Designing a minibinder against FhuC

The target is the iron(3+)-hydroxamate import ATP-binding protein FhuC, from the Terrabacteria group.

Target sequence: MIEIKNINQRYNKNGRKKTLEDISLVVKENAITALIGANGAGKSTLLGVITNLIPALSGTVTIDGMDIKRIKTSEVAKKVAILKQTHNINIRITVNDLVEFGRFPHCGGRLTDVDKQKAEESLKYMNLSGLEHRYLDELSGGQRQRAFIAMILAQDTPYIFFDEPLNNLDIKYSVEMMKVIKNLVIELNKTVVVVLHDINFASAYADHIIAMKDGRIISQGSPKDIITKAVLDDVFDHDFNIVEQDGKSVCLYYDKM

Starting binder, the initial template: ELRDGVIILRDGDRSMPRPAELDDEAFRELFEILRAALLPKRAERYPEPDGRRTLLIFDFDPD

A model of the two together, with the target as the first chain:
């Protein structure tokens, strides 16, 4: 269980404005939690604080009852994996080498047969069999994203955070990616937090939504609780129209005619 | 343009070096991706000692 209590954060110790202000939440287990809000709302900072990648000014984060400040970062890396937003990067490293990096928290630079098996299983799960010796720059954007997720899967953690995993994907690959993320929960019993820019993807795929504005949690709940005009108008400073289709709330954000 | 580089994951006396080719933008992006995913105690990037390669070093036990 991931619990966050009264987290405050500021990047510049001489700055005036906190990036996170009094954040408290419990991550819903075995579910997809979508984190939404405008750019600058503190979404990526929150993920970094939870993983101890970014120090907090105050408050506590516990993972399975252990305070992240009291355990080694290598032990945090065995509990939670975060995949930061990726861009179209031009890199020649093999798929196999990338995925094996995910084993490093477990093996410390000496891959065992178990580590190689975990890497191979992760590759197969992400439909990358036969591409092990290919370079990342030889892959489609969708295949490259799958390779990074395979690295995260090889890390073999119960908690997985995705920071804008749909970035630079077209609609087809974005839908495929959300199906992959959903299967991590359903098939592999993972607990997932995903930062999503597209409100309609959060509405369609999340079990729980946390809406952030200006470093604070404005509201949280089911998609039906959060994907409403009252909540979204406040969170995004925009005039939304919400309709229902097939039992799901759909957010229309085009200007009115 | 791509340049030669090495990605080095290190834990005390043990290391896992892997060759790579990357441009400056890819160097910065991969560095942040691996630093966030793997949570090393120290992560450093610098130009090659001879100026022809880029090193990404992720150190899990720098002491």
């Amino acid at each position: 269980m991931i619990e966050i209590k009264n987290i405050n954060q500021r990047y510049n110790k001489n700055g005036r404005k906190k990036t996170l202000e009094d954040i408290s939440l419990v991550v819903k287990e075995n579910a997809i939690t979508a984190l939404i809000g405008a750019n600058g709302a503190g979404k990526s900072t929150l993920l970094g604080v939870i993983t101890n990648l970014i120090p907090a000014l105050s408050g506590t984060v516990t993972i399975d009852g252990m305070d992240i400040k009291r355990i080694k970062t290598s032990e945090v890396a065995k509990k939670v994996a975060i995949l930061k937003q990726t861009h179209n990067i031009n890199i020649r490293i093999t798929v196999n080498d990338l995925v094996e990096f995910g084993r490093f928290p477990h093996c410390g630079g000496r891959l065992t047969d178990v580590d190689k098996q975990k890497a191979e299983e992760s590759l197969k799960y992400m439909n990358l069999s036969g591409l092990e010796h290919r370079y990342l720059d030889e892959l489609s954007g969708g295949q490259r994203q799958r390779a990074f997720i395979a690295m995260i899967l090889a890390q073999d953690t119960p908690y997985i955070f995705f920071d804008e995993p749909l970035n630079n994907l077209d609609i087809k690959y974005s839908v495929e990616m959300m199906k992959v993320i959903k299967n991590l929960v359903i098939e592999l019993n993972k607990t997932v937090v995903v930062v999503l820019h597209d409100i309609n993807f959060a509405s369609a795929y999340a079990d729980h939504i946390i809406a952030m504005k200006d470093g604070r949690i404005i509201s949280q709940g089911s998609p039906k609780d959060i994907i409403t005009k009252a909540v979204l108008d406040d969170v995004f400073d925009h005039d939304f129209n919400i309709v229902e289709q097939d039992g799901k709330s759909v957010c229309l954000y085009y200007d009115k005619m | 343009e791509l340049r030669d580089g090495v990605i080095i994951l290190r834990d005390g006396d043990r290391s896992m070096p892997r060759p790579a080719e990357l441009d400056d933008e890819a160097f910065r992006e991969l560095f942040e991706i691996l630093r966030a995913a793997l949570l090393p105690k120290r992560a450093e990037r610098y130009p090659e000692p001879d100026g022809r390669r880029t090193l990404l070093i992720f150190d899990f036990d720098p002491d």

Every structure here is a computed model of target and binder together, and every binding outcome is a prediction drawn from those models, not a measurement.

What does E21V+A36D+L38F+L39Q do to the binder? E21, in its second strand, has a backbone hydrogen bond and a salt bridge with target R92. In its helix, A36 touches target K84 and L38 touches target F101 and P105, while loop residue L39 nestles among target T51, L53, V76 and A77.

Prediction: This mutant is expected to reduce affinity, so the template stays. V21 loses the salt bridge, D36 forms one with target K84, and F38 reaches more of the target. Q39 hydrogen-bonds to the backbone of target T51 but leaves V76 and A77. The lost nonpolar packing and charge pairing may outweigh the gains.

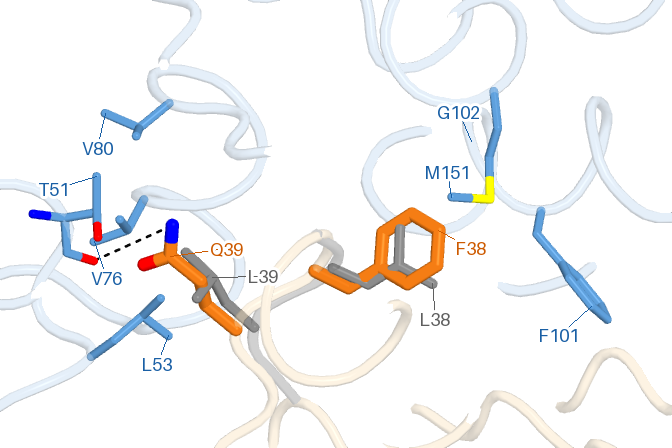
L39Q and L38F, with old side chains in gray and new ones in orange, and target residues including L53, V76 and F101 in blue. In every panel, a dashed line is a polar contact in that particular model; the discussion ignores those that don't recur across predictions.

How does R14Y+A20V+R35M+L38Q fare? In the binder's second strand, R14 lies against target R110 and A20 grazes target R92 and I93. In the helix, R35 rests on target L53, and L38 on target F101 and P105.

Prediction: The combination is predicted to be very harmful and is dropped. No reliable bound arrangement emerges. Polar glutamine on a nonpolar patch is one plausible cause, though it is not tested alone.

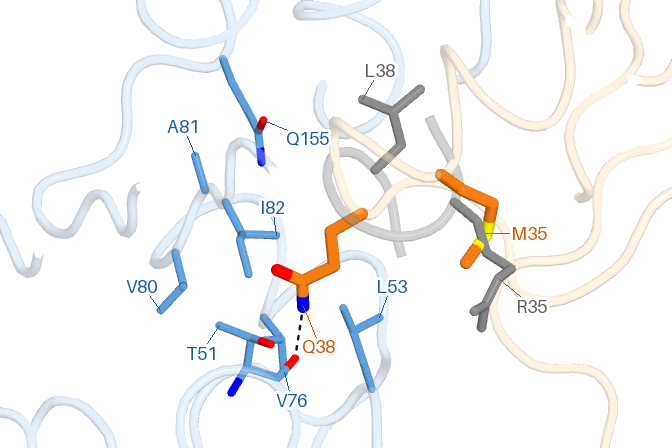
L38Q and R35M, with target residues including L53, I82 and Q155.

What about A20E+E21Q? Binder A20 brushes target R92 and I93, while its strand neighbor E21 holds R92 through both backbone and charge.

Prediction: These edits are expected to reduce affinity sharply, and neither is kept. The binder shifts, leaving E20 just skimming target R92 and Q21 skimming target N90. A negative charge moved one position along apparently cannot replace the original pairing.

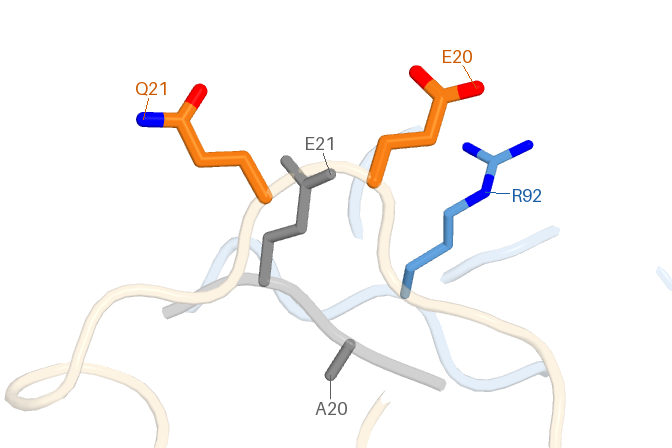
E21Q and A20E beside target R92, with the old binder overlaid on the new pose.

What happens with E21Y+E29S? Binder E21 pairs with target R92, and helix residue E29 hydrogen-bonds to target H87 and leans on I89.

Prediction: The pair is predicted to be harmful, leaving the template unchanged. Y21 keeps the backbone bond to target R92 but loses the salt bridge, and the short S29 hardly reaches target H87. Either lost polar interaction could contribute.

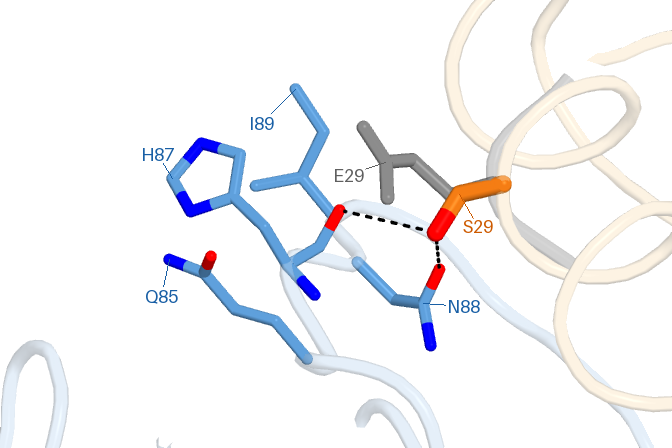
E29S with target Q85, H87, N88 and I89.

How does R18K compare with the template? R18, in the binder's second strand, lies against target F101 and forms salt bridges with target D97 and E100.

Prediction: Lysine is expected to reduce affinity, so arginine stays. K18 retains the contacts with target D97 and F101 but loses E100, and binder R14 parts from target R110. Arginine's broad, forked tip probably spans the two acids better than a single amino group can.

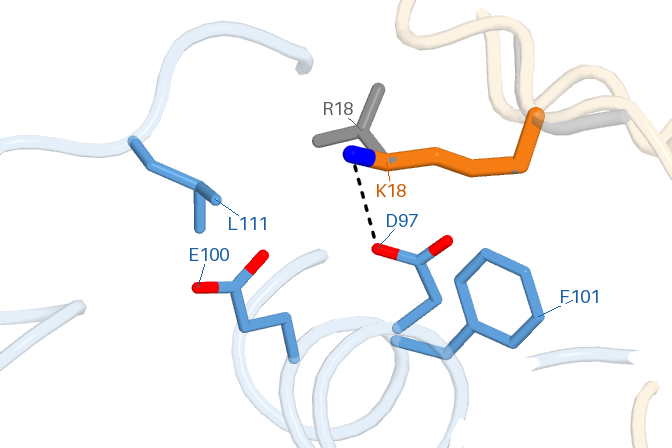
R18K with target D97, E100, F101 and L111.

What comes of R14H+F60L? Binder strand residue R14 sits against target R110, another positive charge, and F60, in a loop near the binder's end, touches target F104.

Prediction: This mutant is expected to enhance affinity and becomes the template. H14 hydrogen-bonds to target R110, and L60 touches target P105 as well as F104. Trading charge repulsion for a hydrogen bond is a likely benefit, but the effects of the two edits cannot be separated.

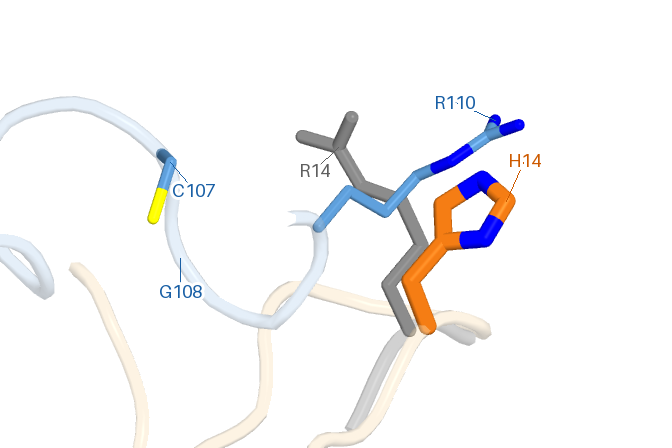
R14H with target C107, G108 and R110.

What is the effect of A36R? This small alanine in the binder's helix rests against target K84.

Prediction: The edit is predicted to be strongly harmful and is discarded. R36 reaches target L53 and gains a salt bridge with target D163, but it also brings positive charge close to K84. Binder E29 loses a hydrogen bond to the backbone of target H87. Repulsion or added bulk probably costs more than the new bridge returns.

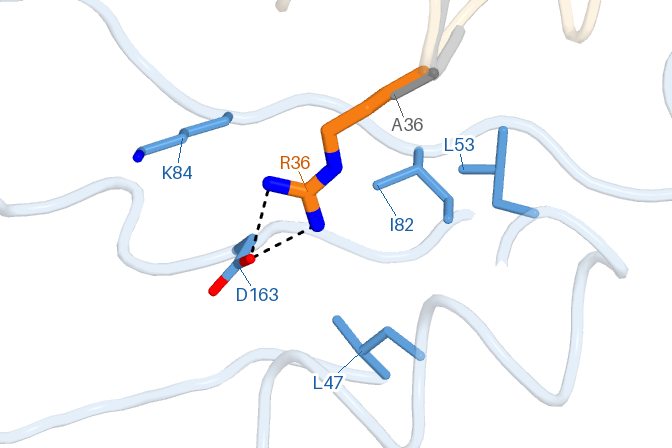
A36R with target residues including L53, K84 and D163.

And E21I+A37F? Binder E21 pairs with target R92, while helix residue A37 hydrogen-bonds through its backbone to target Q155.

Prediction: Together they are expected to reduce affinity greatly, and the template stands. The binder can no longer be placed with confidence. A phenyl ring may not fit where the helix runs so close to the target, and isoleucine cannot form a salt bridge.

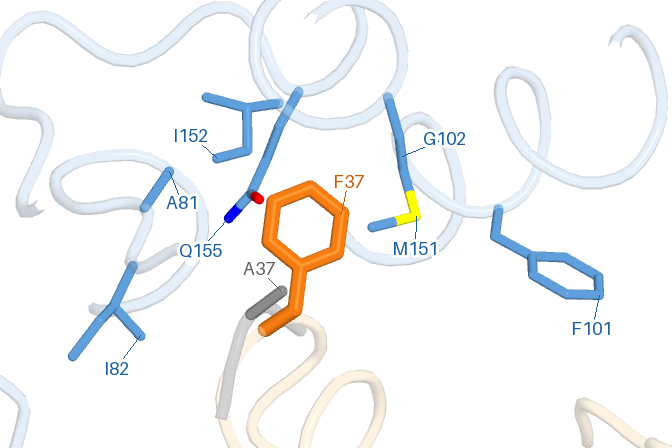
A37F among target residues including I82, M151 and Q155.

Where does R35L+D61T lead? Binder helix residue R35 touches target L53. D61, in the terminal loop, lies against target K72 and hydrogen-bonds to both backbone and side chain of target T73.

Prediction: This mutant is predicted to be very harmful and is set aside. Its modelled complex is too uncertain for contacts to be read. Threonine may fail to reproduce aspartate's hydrogen bonds, although R35L could also be responsible.

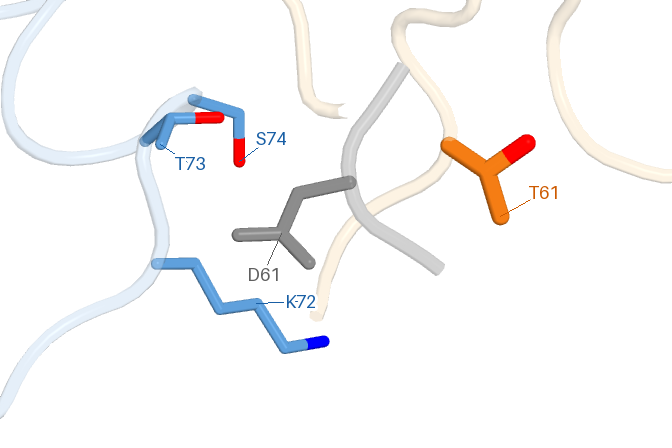
D61T with target K72, T73 and S74, the mutant overlaid on the template's pose.

What does L2N+E32D+D61Y+D63H change? Binder loop residue L2 touches target N90 and R92, and helix residue E32 grazes target K84. In the tail, D61 hydrogen-bonds to target T73 and D63 forms a salt bridge with target K72.

Prediction: The set is expected to reduce affinity substantially and is not adopted. N2 and D32 make only glancing contact, while Y61 and H63 find no lasting partner. Loosening both ends of the binder at once may explain the drop.

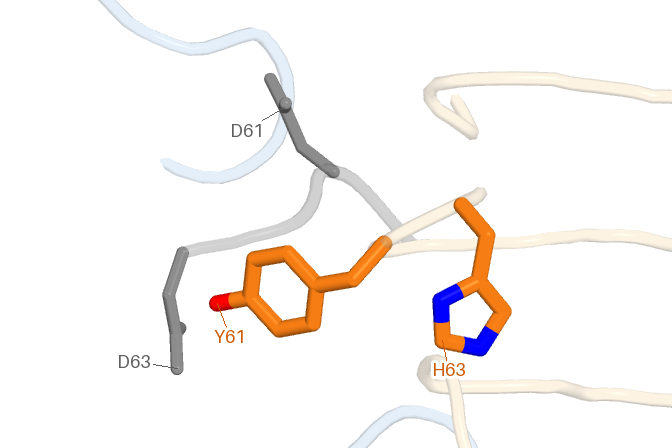
D61Y and D63H, with the old binder overlaid on the new pose and no target residue near enough to draw.

How about R18S+E25L+A26K+I33P? Binder R18 bridges target D97 and E100. Along the helix, E25 has no stable partner, A26 brushes target N90 and I91, and I33 sits on target T86 and F148.

Prediction: These edits are predicted to be severely harmful, and none carries forward. No dependable complex forms in the model. Proline tends to break helices and serine cannot replace arginine's salt bridges, so both are reasonable suspects.

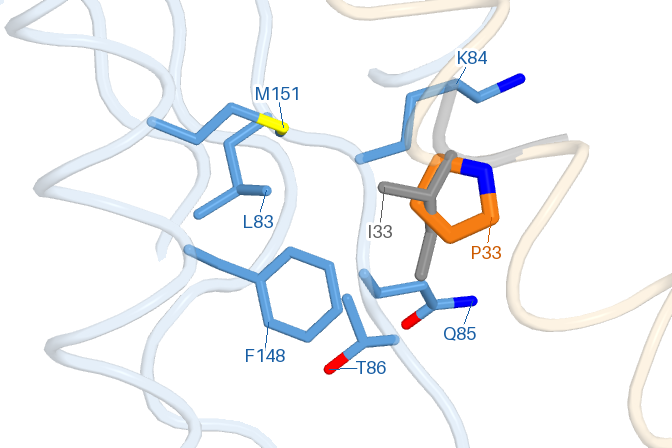
I33P with target residues including T86, F148 and M151.

What follows from A37T+L39Y? The backbone of binder A37 bonds to target Q155. Just past the helix, L39 lies among target T51, L53, V76 and A77.

Prediction: The mutant is expected to reduce affinity steeply, so the template is retained. T37 adds contact with target M151 as binder L34 loses it. Y39 keeps leucine's partners and adds a hydrogen bond to the backbone of target T51. The contacts do not explain so large a loss, though the bulkier side chains may strain the fit.

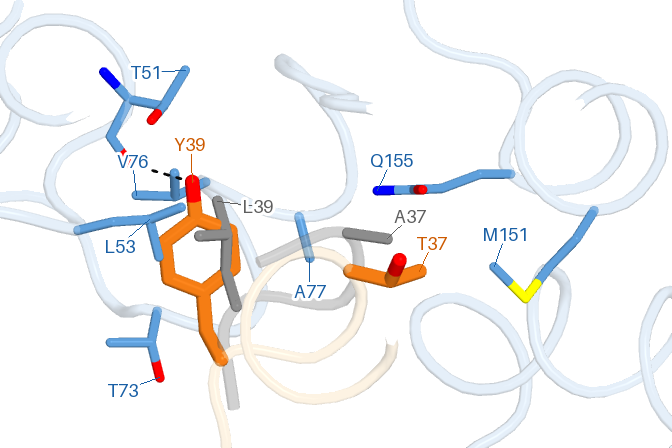
L39Y and A37T with target residues including T51, L53, M151 and Q155.

What difference does I7L make? I7, in the binder's first strand, touches target I93 and F101.

Prediction: The swap is predicted to be highly harmful, and isoleucine stays. The binder's placement becomes uncertain, so contacts offer no explanation. Both side chains are nonpolar and equal in size, which suggests that shape matters: isoleucine branches next to the backbone, a feature that generally suits strands.

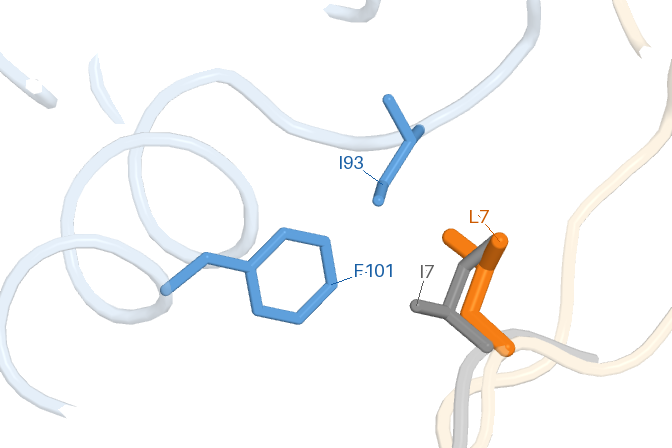
I7L with target I93 and F101.

How does L2R+M16L+L60F+P62Y turn out? Binder L2 touches target N90 and R92, and strand residue M16 touches target F101, G109 and L111. In the terminal loop, L60 meets target F104 and P105, and the backbone of P62 bonds to target K72.

Prediction: The combination is predicted to be helpful and becomes the template, keeping H14 and restoring the original F60. R2 forms a salt bridge with target D137, L16 contacts target F101, F104 and L111, and Y62 spreads across target T73, S74, A77, F104 and P105. The new charge pair and broader aromatic packing may both contribute, but no edit can be credited alone.

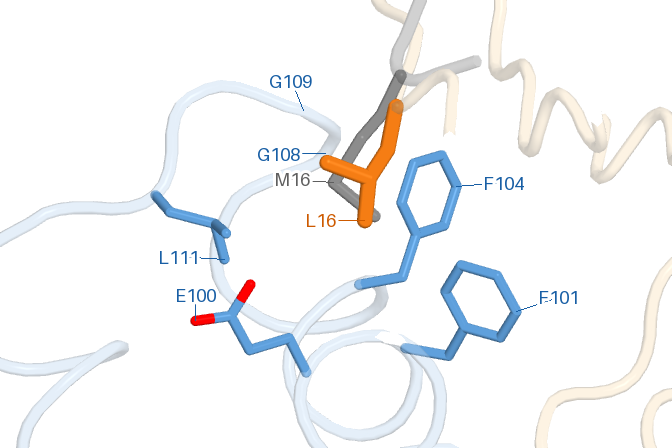
M16L with target residues including F101, F104 and L111.

What about L56F? L56, in the binder's fourth strand, has no persistent contact with the target.

Prediction: This edit is expected to enhance affinity and joins the template. F56 has no steady target partner either, although binder L38 now touches target G102. Direct contacts do not account for the gain; the ring may adjust the binder's own packing and so the seating of its helix.

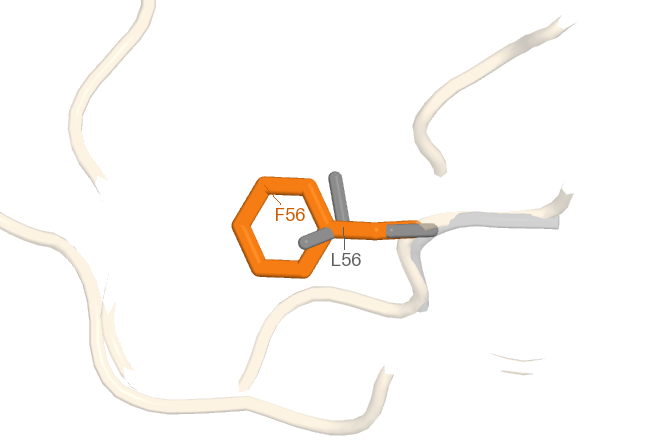
L56F, with no target residue close enough to show.

What happens under I7K+A20V+E21L+L39P? In the binder's strands, I7 touches target F101, A20 skims target R92 and I93, and E21 shares a backbone bond with R92. Loop residue L39 contacts target L53, T73, V76 and A77.

Prediction: This mutant is predicted to be very harmful and is not kept. It yields no trustworthy binding geometry. A charge beside target F101, a proline restricting the loop, or the loss of glutamate could each play a part.

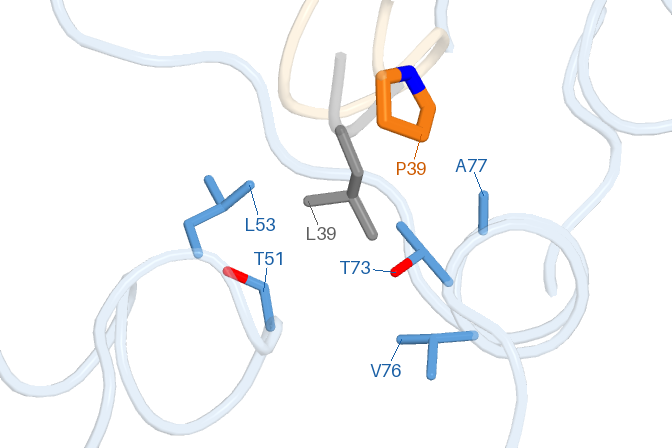
L39P with target T51, L53, T73, V76 and A77.

What does R2E+R10F+A37M+L38H bring? Binder R2 pairs with target D137, and strand residue R10 grazes target F104. In the helix, the backbone of A37 bonds to target I82 and Q155, while L38 lies against target F101, G102, P105 and Q155.

Prediction: The edits are expected to reduce affinity drastically, and the template holds. The model settles on no convincing complex. Possible causes include repulsion from target D137, crowding at binder position 37 and a more polar side chain at 38.

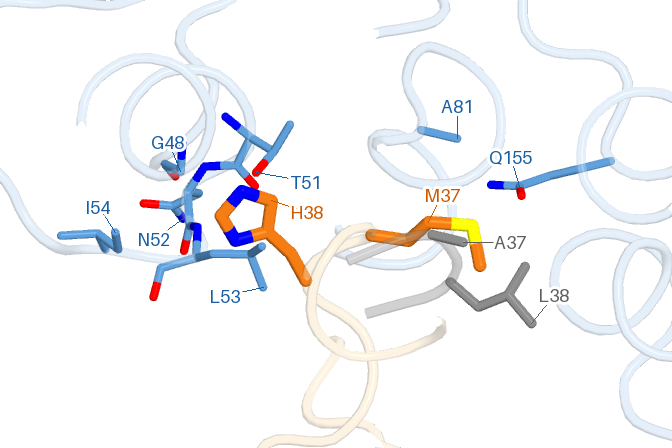
L38H and A37M with target residues including L53, A81 and Q155, the mutant overlaid on the template's pose.

How does E21L fare alone? In this template, binder E21 rests against target R92 and shares a backbone hydrogen bond with it, without the earlier salt bridge.

Prediction: Leucine is predicted to be strongly harmful, so glutamate stays. The binder shifts, L21 has no stable target contact, and R2 loses its bridge to target D137. Glutamate may help position this strand beside the positive R92. It is not essential for the backbone bond, however, which valine and tyrosine preserve in earlier mutants.

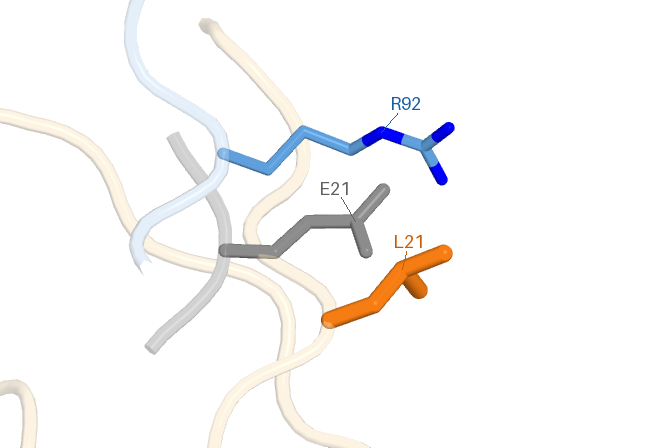
E21L beside target R92.

The best design overall carries L2R+R14H+M16L+L56F+P62Y. Together these edits are expected to enhance affinity greatly over the start, and the interface is modelled with confidence.

Final binder: ERRDGVIILRDGDHSLPRPAELDDEAFRELFEILRAALLPKRAERYPEPDGRRTLFIFDFDYD

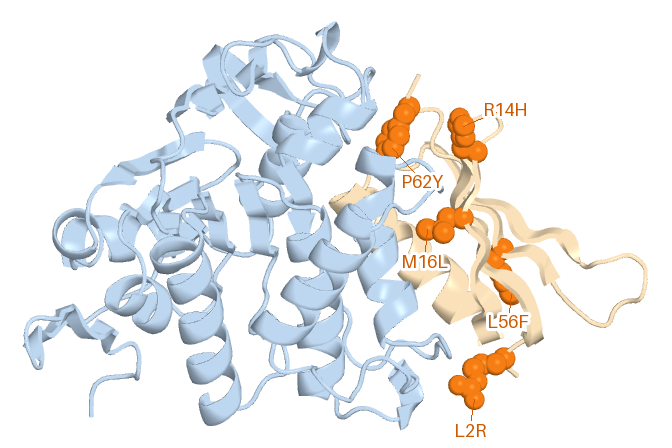
The whole final complex, with the target in pale blue, the binder in pale orange and side chains that differ from the start as orange spheres.

What does FhuC want from a binder? The predictions favor nonpolar cover over target F101, F104 and P105, supplied by binder I7, L9, L16, L38, F60 and Y62. Binder I33 and L34 extend it to target F148 and M151, and L39 to target L53, V76 and A77. Shape counts too: isoleucine is preferred to leucine at binder position 7, and phenylalanine to leucine at 56, outside the direct contacts. Small alanines appear to suit 36 and 37, where the binder's backbone bonds to target I82.

Around that core, the predictions favor arginine at binder position 18 for target D97 and E100, and glutamate at 21 beside target R92. Binder R2 and H14 are also favored, though only in combination with other edits. They argue against a bulky positive residue near target K84 and against replacing binder E21. Less directly, the combined mutants warn against proline in or just after the helix, polar replacements for binder L38 and L39, and removing the acidic residues from the binder's tail.